Student: An aspartate sits in a loop of our target, a thioredoxin fold domain-containing protein from Acidithiobacillus thiooxidans. How does the starting nanobody meet it?

Target sequence: MLSGNLAAQADPLPAALELHGTALQQRLQQVWQQADHLDAISTGPVHAARHILIFFDPNCPFCAHLWRSLQPWSARVRMRWVPVAFLRPSSLPMAATLLASKHPAQQLTQNEQHYQFRTRTGGILPLAQPPAGLLQQVRRNTALWLANFDVTPTLLYRGPHKLHDALGFPSHAQLRHWLGPA

Starting binder: QVQLVESGGGLAQAGGSLRLSCAASGRTFSDYRMAWFRQPPGKEREFVAAGSWNGLFTYYADSVKGRFTISRDNAKNTVYLQMNSLKPEDTAVYYCAAGRGPSPTLQEFYDYWGQGTQVTVSS

A model of the two together, with the target as the first chain:
């Protein structure tokens, strides 16, 4: 189980995101706006008051923990799950497989709920030949994410006054603070 | 066959400097995060520094921040650790590692490891 170290890594990470104040807000706003046009898996009510954006890799164990932690909010929070392909060679075809599904939210559930912690692999099998256009969309998702972050999951929350980010897995207390009571 | 080979270790005085190198062979690691870990005498191996595959992000343990600098040269398939203002507490075997994991600081997300190079810092 890796949740304790993930919470420690939610502390300030250096380098490209050592921005703060206005510069950080401008960067997060640009990411949010660009990600709004990316292929993603949407869950929760379309017109929910609270929105979060999640960059995740299908093979990331911390993404599986985040998915589980978010379930109490699934009926009240709009979530956009943007798959990236960073951790393993299989991440790219798995991400495209999620996006190709007729029921993407169900396939996301399969991938995260049945995550294989011993082998550190997601819970779905990739299509033998995922659509080339979706492979390219996953590469675009990955390029946006990697230009701004280097940790999966990355969660963006649009609060009433500003955007907030969590690099890695936010604590349960932070989720409750942002999203309200489950 | 994939190998990570550290060099540049040795004896230094407190306040001095050393530069470690890690050369990778057998494959190109230009799409991997590269990191340095260390194992002090009688202690568990601990994170020191990491650099992202594209070179844009660096991560440092609090104990070395401001003193150590990680860098990489993908054309030479080599990562470096510049260690300045050395302290006796920096005495350890230093390991190079490569991985594509969700965390830059957790050793279980690094799949390839070197044999280590000894750094000894005396008073």
């Amino acid at each position: 189980m890796l949740s304790g170290n993930l919470a420690a890594q939610a502390d300030p990470l250096p380098a490209a995101l050592e921005l703060h104040g206005t510069a950080l807000q401008q960067r997060l706003q640009q990411v949010w706006q660009q990600a709004d046009h990316l292929d993603a898996i949407s869950t929760g009510p379309v017109h929910a008051a609270r929105h979060i954006l999640i960059f995740f890799d299908p093979n990331c164990p911390f993404c599986a923990h985040l998915w589980r932690s978010l379930q109490p909010w699934s009926a009240r929070v709009r979530m956009r799950w943007v798959p990236v392909a960073f951790l393993r060679p299989s991440s790219l075809p798995m991400a495209a497989t999620l996006l190709a599904s007729k029921h993407p939210a169900q396939q996301l559930t399969q991938n995260e709920q049945h995550y294989q912690f011993r082998t550190r692999t997601g819970g779905i099998l990739p299509l033998a030949q995922p659509p080339a256009g979706l492979l390219q969309q996953v590469r675009r998702n990955t390029a946006l994410w990697l230009a701004n972050f280097d940790v999966t999951p990355t969660l963006l929350y649009r609060g009433p006054h500003k955007l907030h980010d969590a690099l890695g897995f936010p604590s349960h207390a932070q989720l409750r603070h942002w999203l309200g009571p489950a | 066959q994939v190998q990570l080979v550290e060099s540049g270790g040795g004896l230094a005085q407190a306040g001095g400097s050393l530069r470690l190198s890690c050369a990778a062979s057998g494959r190109t690691f230009s799409d991997y995060r590269m990191a340095w870990f260390r194992q002090p005498p009688g202690k568990e191996r601990e994170f020191v520094a990491a650099g992202s595959w594209n070179g844009l992000f660096t991560y440092y343990a609090d104990s070395v921040k401001g003193r150590f600098t990680i860098s990489r040269d993908n054309a030479k398939n080599t990562v470096y650790l510049q260690m300045n203002s050395l302290k006796p507490e920096d005495t350890a075997v230093y390991y190079c590692a490569a991985g594509r994991g969700p965390s830059p600081t957790l050793q279980e997300f690094y799949d390839y490891w070197g044999q280590g190079t000894q750094v000894t810092v005396s008073s």

Tutor: Numbering sequentially along each chain, that is target D150. Binder R33 in CDR1 forms a salt bridge with it, and Y59 in CDR2 a hydrogen bond, while CDR3 rests against target P61 and F62. All structures and outcomes here are computed, and would need experiments to confirm.

Student: Should it bind worse with S to K at position 52, F to W at 57, P to L at 102 and E to L at 108?

Tutor: Yes, far worse, by prediction. Binder S52 and F57 lie against target D150, P102 against C60 through F62, and E108 against R120. The variant has no reliable pose, so no single mutation can be blamed.

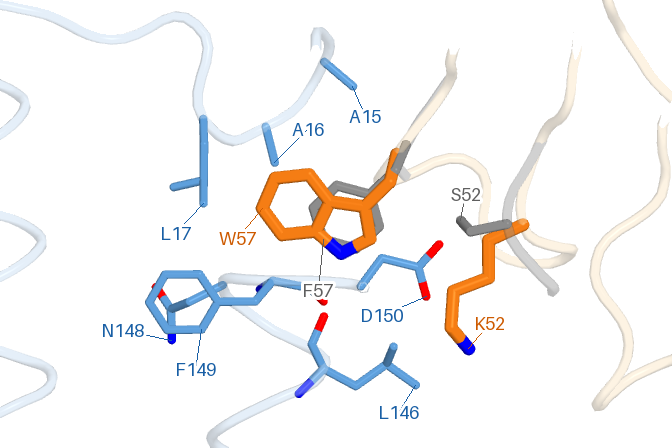
Binder F to W at 57 and S to K at 52 on the earlier pose, with old side chains gray, new ones orange and target residues, including F149 and D150, blue. Each close-up shows one of several predicted models, with close polar atoms joined by dashes; some don't hold up in repeat predictions, and the text doesn't count them.

Student: Does R to H at position 33 weaken the interaction?

Tutor: Yes, predicted binding falls sharply, leaving no dependable pose. Arginine engages both the charge and backbone of target D150; histidine, shorter and mostly neutral, probably cannot.

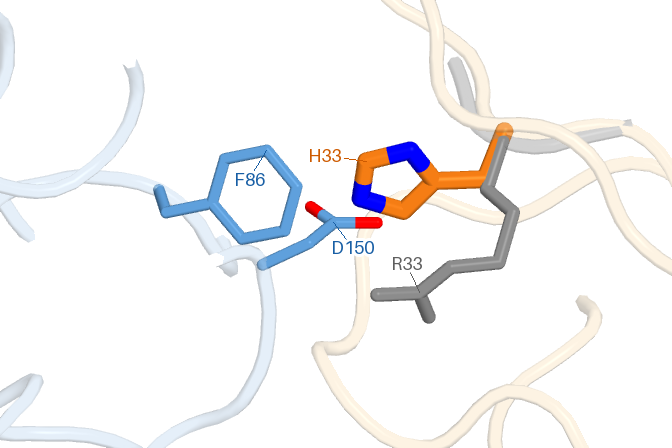
R to H at 33 on the earlier pose, near target F86 and D150.

Student: Would you keep S to R at position 52, F to H at 57, Y to L at 59 and G to M at 101?

Tutor: Drop that design; modelled binding suffers greatly. Leucine cannot make Y59's hydrogen bond to target D150, though with several mutations and an uncertain pose, that is only one suspect.

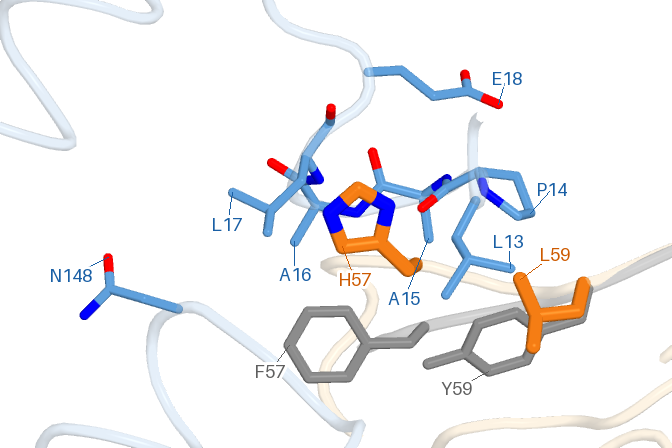
F to H at 57 and Y to L at 59 on the earlier pose, near target A16, L17 and N148.

Student: Would N to S at position 54 and F to Y at 57 make it bind differently?

Tutor: Yes, more strongly in the prediction, making this the running best. In CDR2, residue 54 goes from grazing target L146 to resting on A147, and ring 57 trades target D150 for L167. The pose shifts, and binder W53's backbone gains a hydrogen bond to target D150. Either mutation could be responsible.

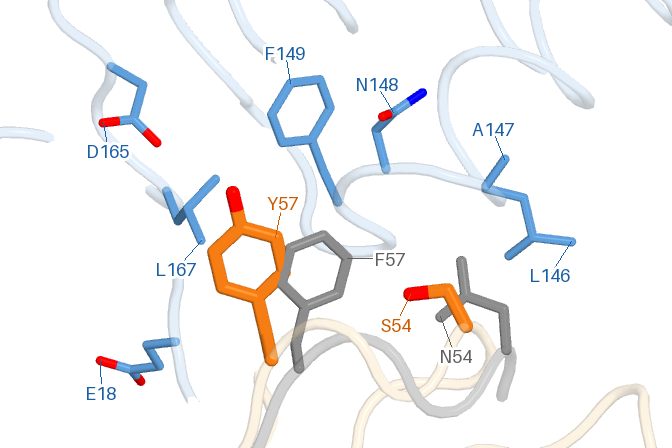
F to Y at 57 and N to S at 54 near target A147, N148 and L167, with the old binder laid onto the new pose.

Student: Should L to G at position 56 with R to G at 100 bind worse than that?

Tutor: Yes, it is predicted far worse, with no settled pose. Binder L56 only skims the target, but R100 lies against target F86 and hydrogen-bonds its backbone. Glycines remove both side chains and may loosen the loops.

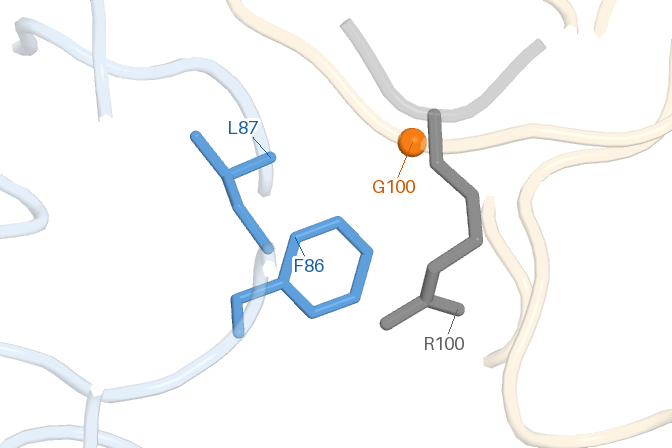
R to G at 100, beside target F86 and L87.

Student: Does G to P at position 101 weaken the interaction?

Tutor: No, the modelled interaction tightens, and this design becomes the running best. Glycine brushes target L87 and proline brushes F86, while binder P102 leaves target C60 as the pose shifts. Those contacts don't explain the gain; proline may stiffen CDR3.

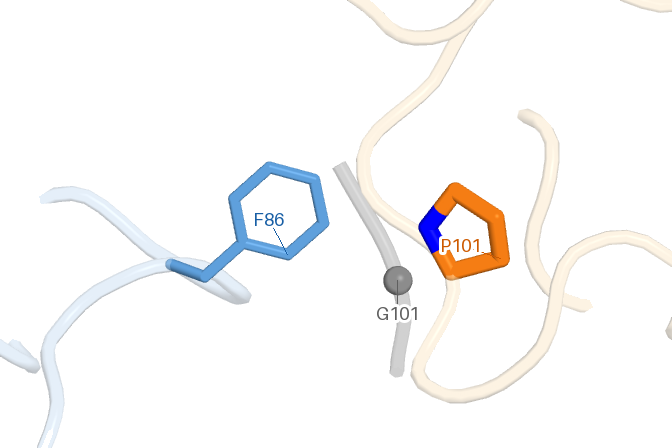
G to P at 101 near target F86, with the old binder laid onto the new pose.

Student: Keep or drop S to R at position 52, Y to I at 59, R to S at 100 and P to E at 102?

Tutor: Drop it; expected binding is far poorer, with no trustworthy pose. It removes side chains that hydrogen-bond to target D150 and F86, and puts a charge where binder P102 meets hydrophobic target F62 and L87. Any of these could hurt.

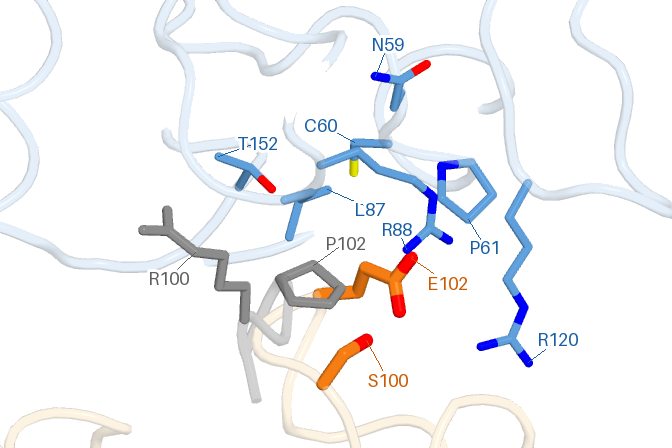
P to E at 102 and R to S at 100, near target P61, L87 and T152.

Student: Would binding differ with W to R at position 53, Y to R at 57, P to F at 101 and P to S at 102?

Tutor: Yes, it is computed to be much weaker, and the pose is unresolved. Binder W53 covers target F86 and L146, and Y57 covers L17 and N148. Replacing those rings with charges may cost packing, while losing both prolines may relax CDR3.

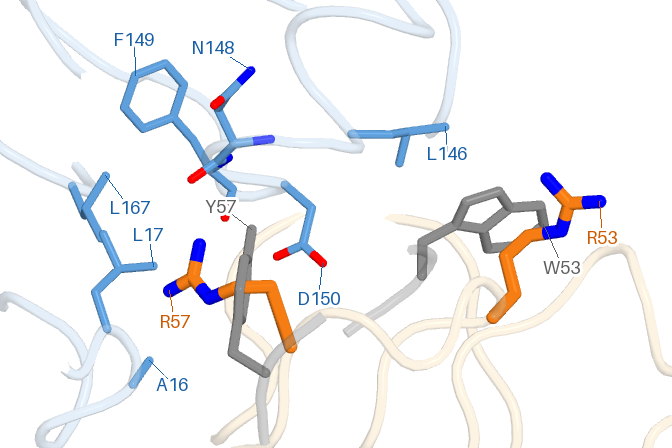
Y to R at 57 and W to R at 53 on the earlier pose, near target L17, L146 and N148.

Student: Should we expect worse binding from W to Q at position 53, S to N at 54, P to G at 101 and L to Y at 106?

Tutor: No, predicted binding improves, and all four carry forward. Binder Q53 keeps only target L146, restored N54 hydrogen-bonds to the backbones of target L146 and F149, and restored G101 makes glancing contacts. In CDR3, Y106 retains leucine's contact with target F62, adding L6 and a hydrogen bond to D11's backbone. The new bonds plausibly help, but no mutation is isolated.

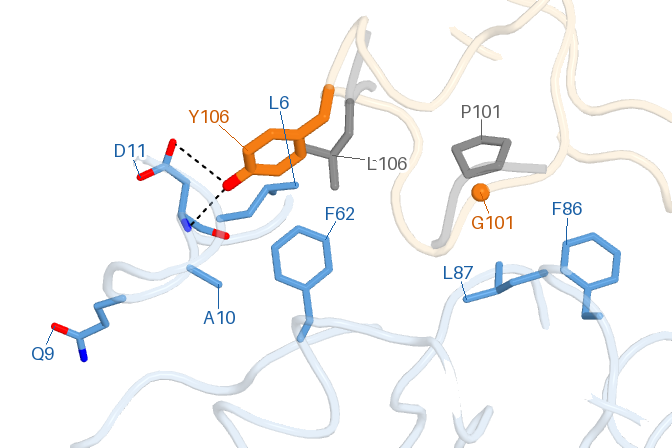
L to Y at 106 and P to G at 101, near target L6, D11, F62 and F86.

Student: Does S to Y at position 52 weaken the interaction?

Tutor: Yes, greatly, in the model. Serine fits against target D150, whereas tyrosine lies on F86 and L146, and binder Y106 loses its bond to target D11. The ring is probably too bulky here.

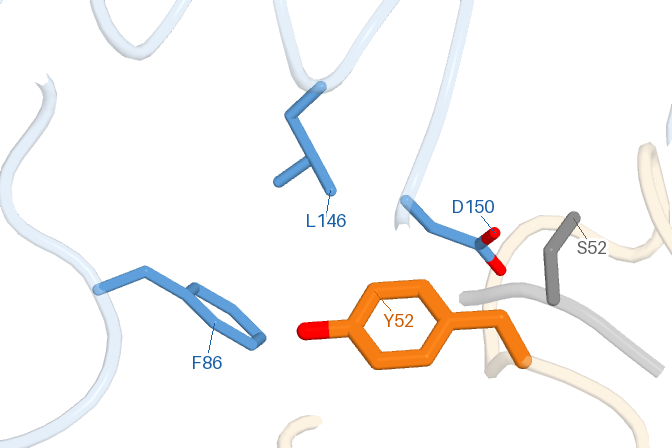
S to Y at 52, beside target F86, L146 and D150.

Student: Would you keep Y to V at position 59?

Tutor: Drop it; predicted binding suffers badly. Tyrosine touches target A16 and hydrogen-bonds to D150, while valine just meets L17. Binder Y57 picks up a bond to target D150 but releases N148, apparently a poor exchange.

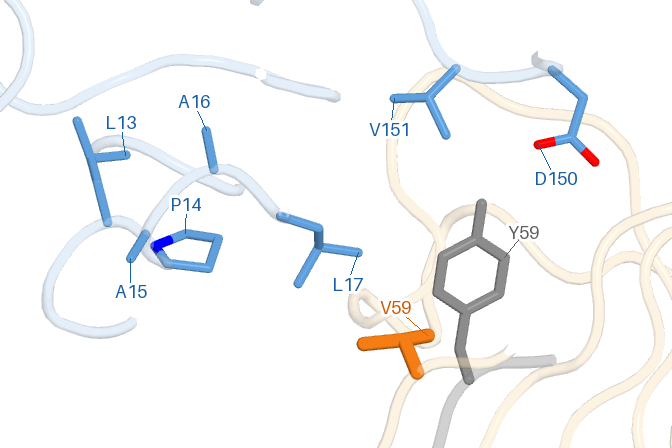
Y to V at 59, beside target A16, L17 and D150.

Student: Would L to M at position 56 with Y to R at 59 change binding?

Tutor: Yes, it should be far weaker, with no credible pose predicted. Binder L56 now rests on target R27 and N148. Methionine might disturb that, though the valine result suggests that losing Y59 could suffice.

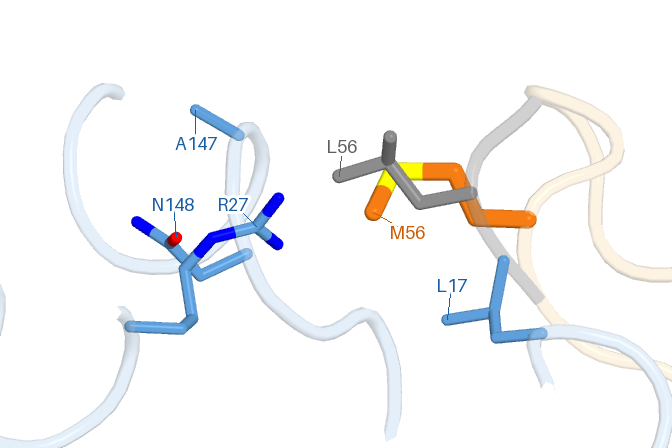
L to M at 56, beside target R27 and N148.

Student: Should R to E at position 100 with F to S at 109 bind worse than the running best?

Tutor: Yes, far worse as computed, without a clear pose. The charge reverses beside target F86, and CDR3 loses a ring nestled among target L6, P61, F62 and R120. Both may contribute.

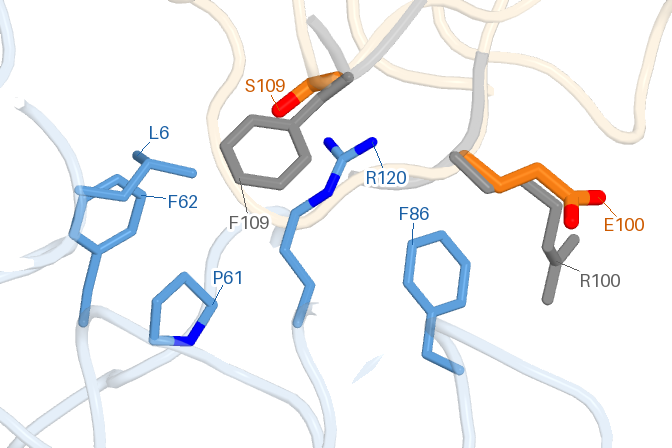
R to E at 100 and F to S at 109 on the earlier pose, near target P61, F62 and F86.

Student: Does G to F at position 101 weaken the interaction?

Tutor: Yes, severely, in the prediction, and no convincing pose emerges. Glycine just brushes target F86, L87 and D150. Since proline is tolerated in an earlier design, size is a likelier problem than lost flexibility.

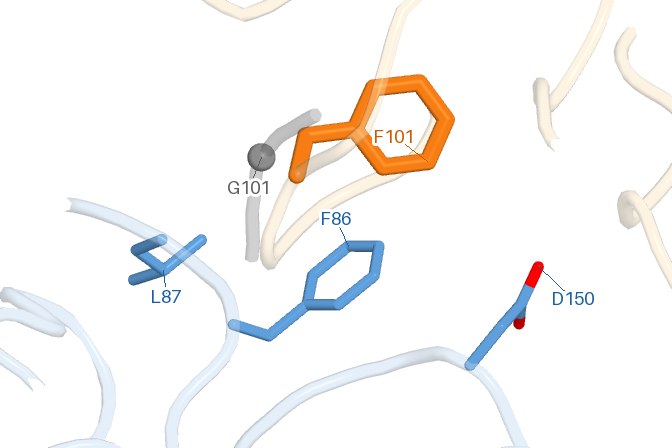
G to F at 101, beside target F86, L87 and D150.

Student: Keep or drop R to I at position 33 with F to L at 109?

Tutor: Drop it; modelled binding falls steeply and the pose is uncertain. Isoleucine cannot form the salt bridge to target D150. Leucine may also fit target P61 and F62 less well, but its separate effect is unknown.

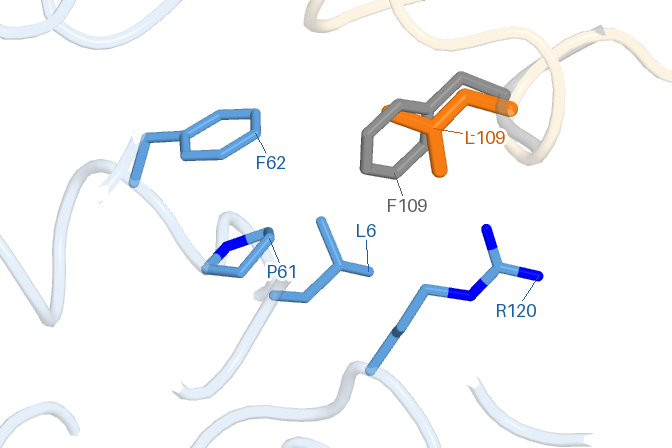
F to L at 109 on the earlier pose, near target L6, P61, F62 and R120.

Student: Would Y to W at position 106 bind any differently?

Tutor: No, essentially no differently by prediction, so tyrosine stays. Tryptophan keeps target L6 and F62, hydrogen-bonds to D11 and also reaches S3 through N5. Either ring seems adequate, and the wider contact brings no evident gain.

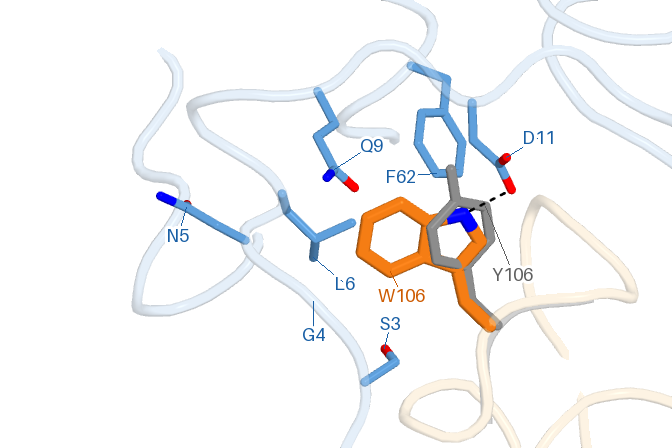
Y to W at 106, beside target S3, L6, D11 and F62.

Student: Should R to Y at position 100 bind worse?

Tutor: Yes, it is predicted worse than the running best. Tyrosine still leans on target F86 but lacks arginine's hydrogen bond to that backbone, suggesting that the bond adds something beyond packing.

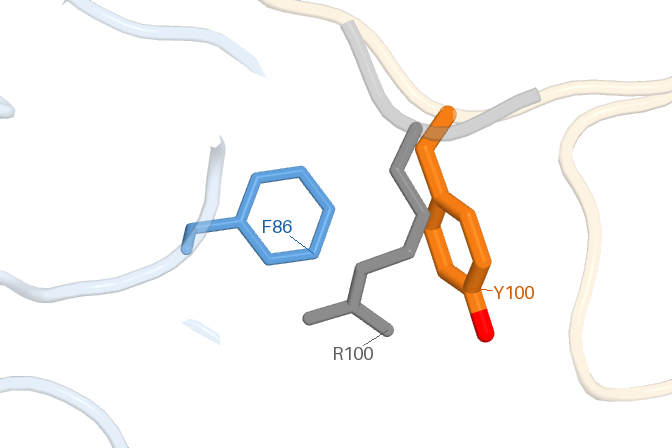
R to Y at 100, beside target F86.

Student: Does Q to D at position 53 weaken the interaction?

Tutor: Yes, the computed loss is large. Glutamine rests on target L146, as tryptophan does in earlier designs, but aspartate holds no lasting contact. It is probably too short, and its charge may sit poorly near target L146 and D150.

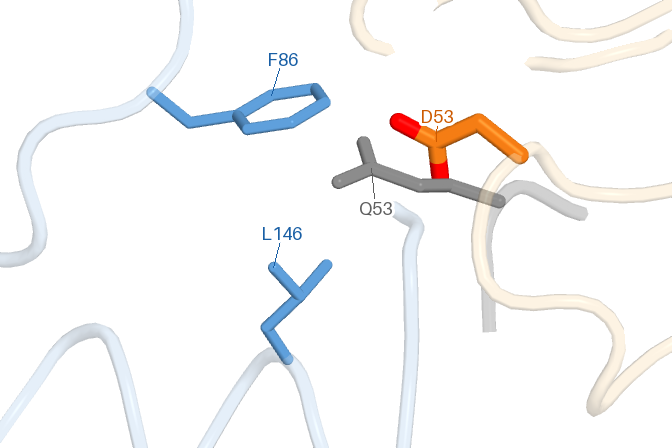
Q to D at 53, beside target F86 and L146.

Student: Which design comes out best overall?

Tutor: The one carrying W to Q at position 53, F to Y at 57 and L to Y at 106. It has a confidently modelled interface and is predicted to bind far better than the start.

Its sequence: QVQLVESGGGLAQAGGSLRLSCAASGRTFSDYRMAWFRQPPGKEREFVAAGSQNGLYTYYADSVKGRFTISRDNAKNTVYLQMNSLKPEDTAVYYCAAGRGPSPTYQEFYDYWGQGTQVTVSS

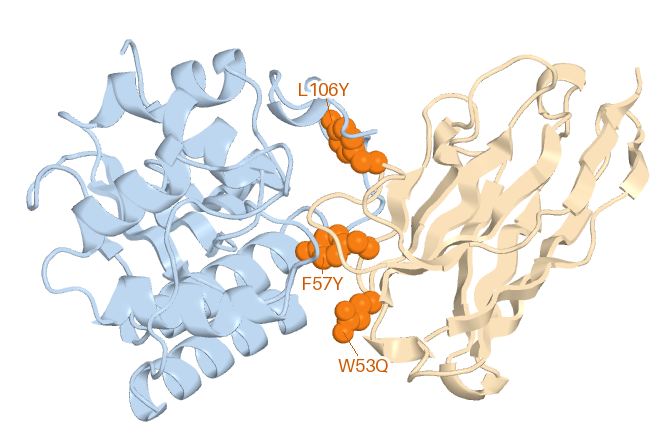
The whole final complex, target pale blue and binder pale orange, with side chains that differ from the start as orange spheres.

Student: So what does this target want from a binder?

Tutor: The predictions favor binder R33 and Y59 holding target D150, and R100 bonding to target F86's backbone. In CDR2, they favor an uncharged residue 53 long enough to reach target L146, with N54 and Y57 bonding to the nearby target backbone. Around target F62, the favored design offers P102, F109 and a hydrogen-bonding aromatic at 106, though their separate contributions are unresolved. The predictions argue against bulky side chains at binder positions 52 and 101, aspartate at 53, and giving up the polar contacts of R33, Y59 or R100.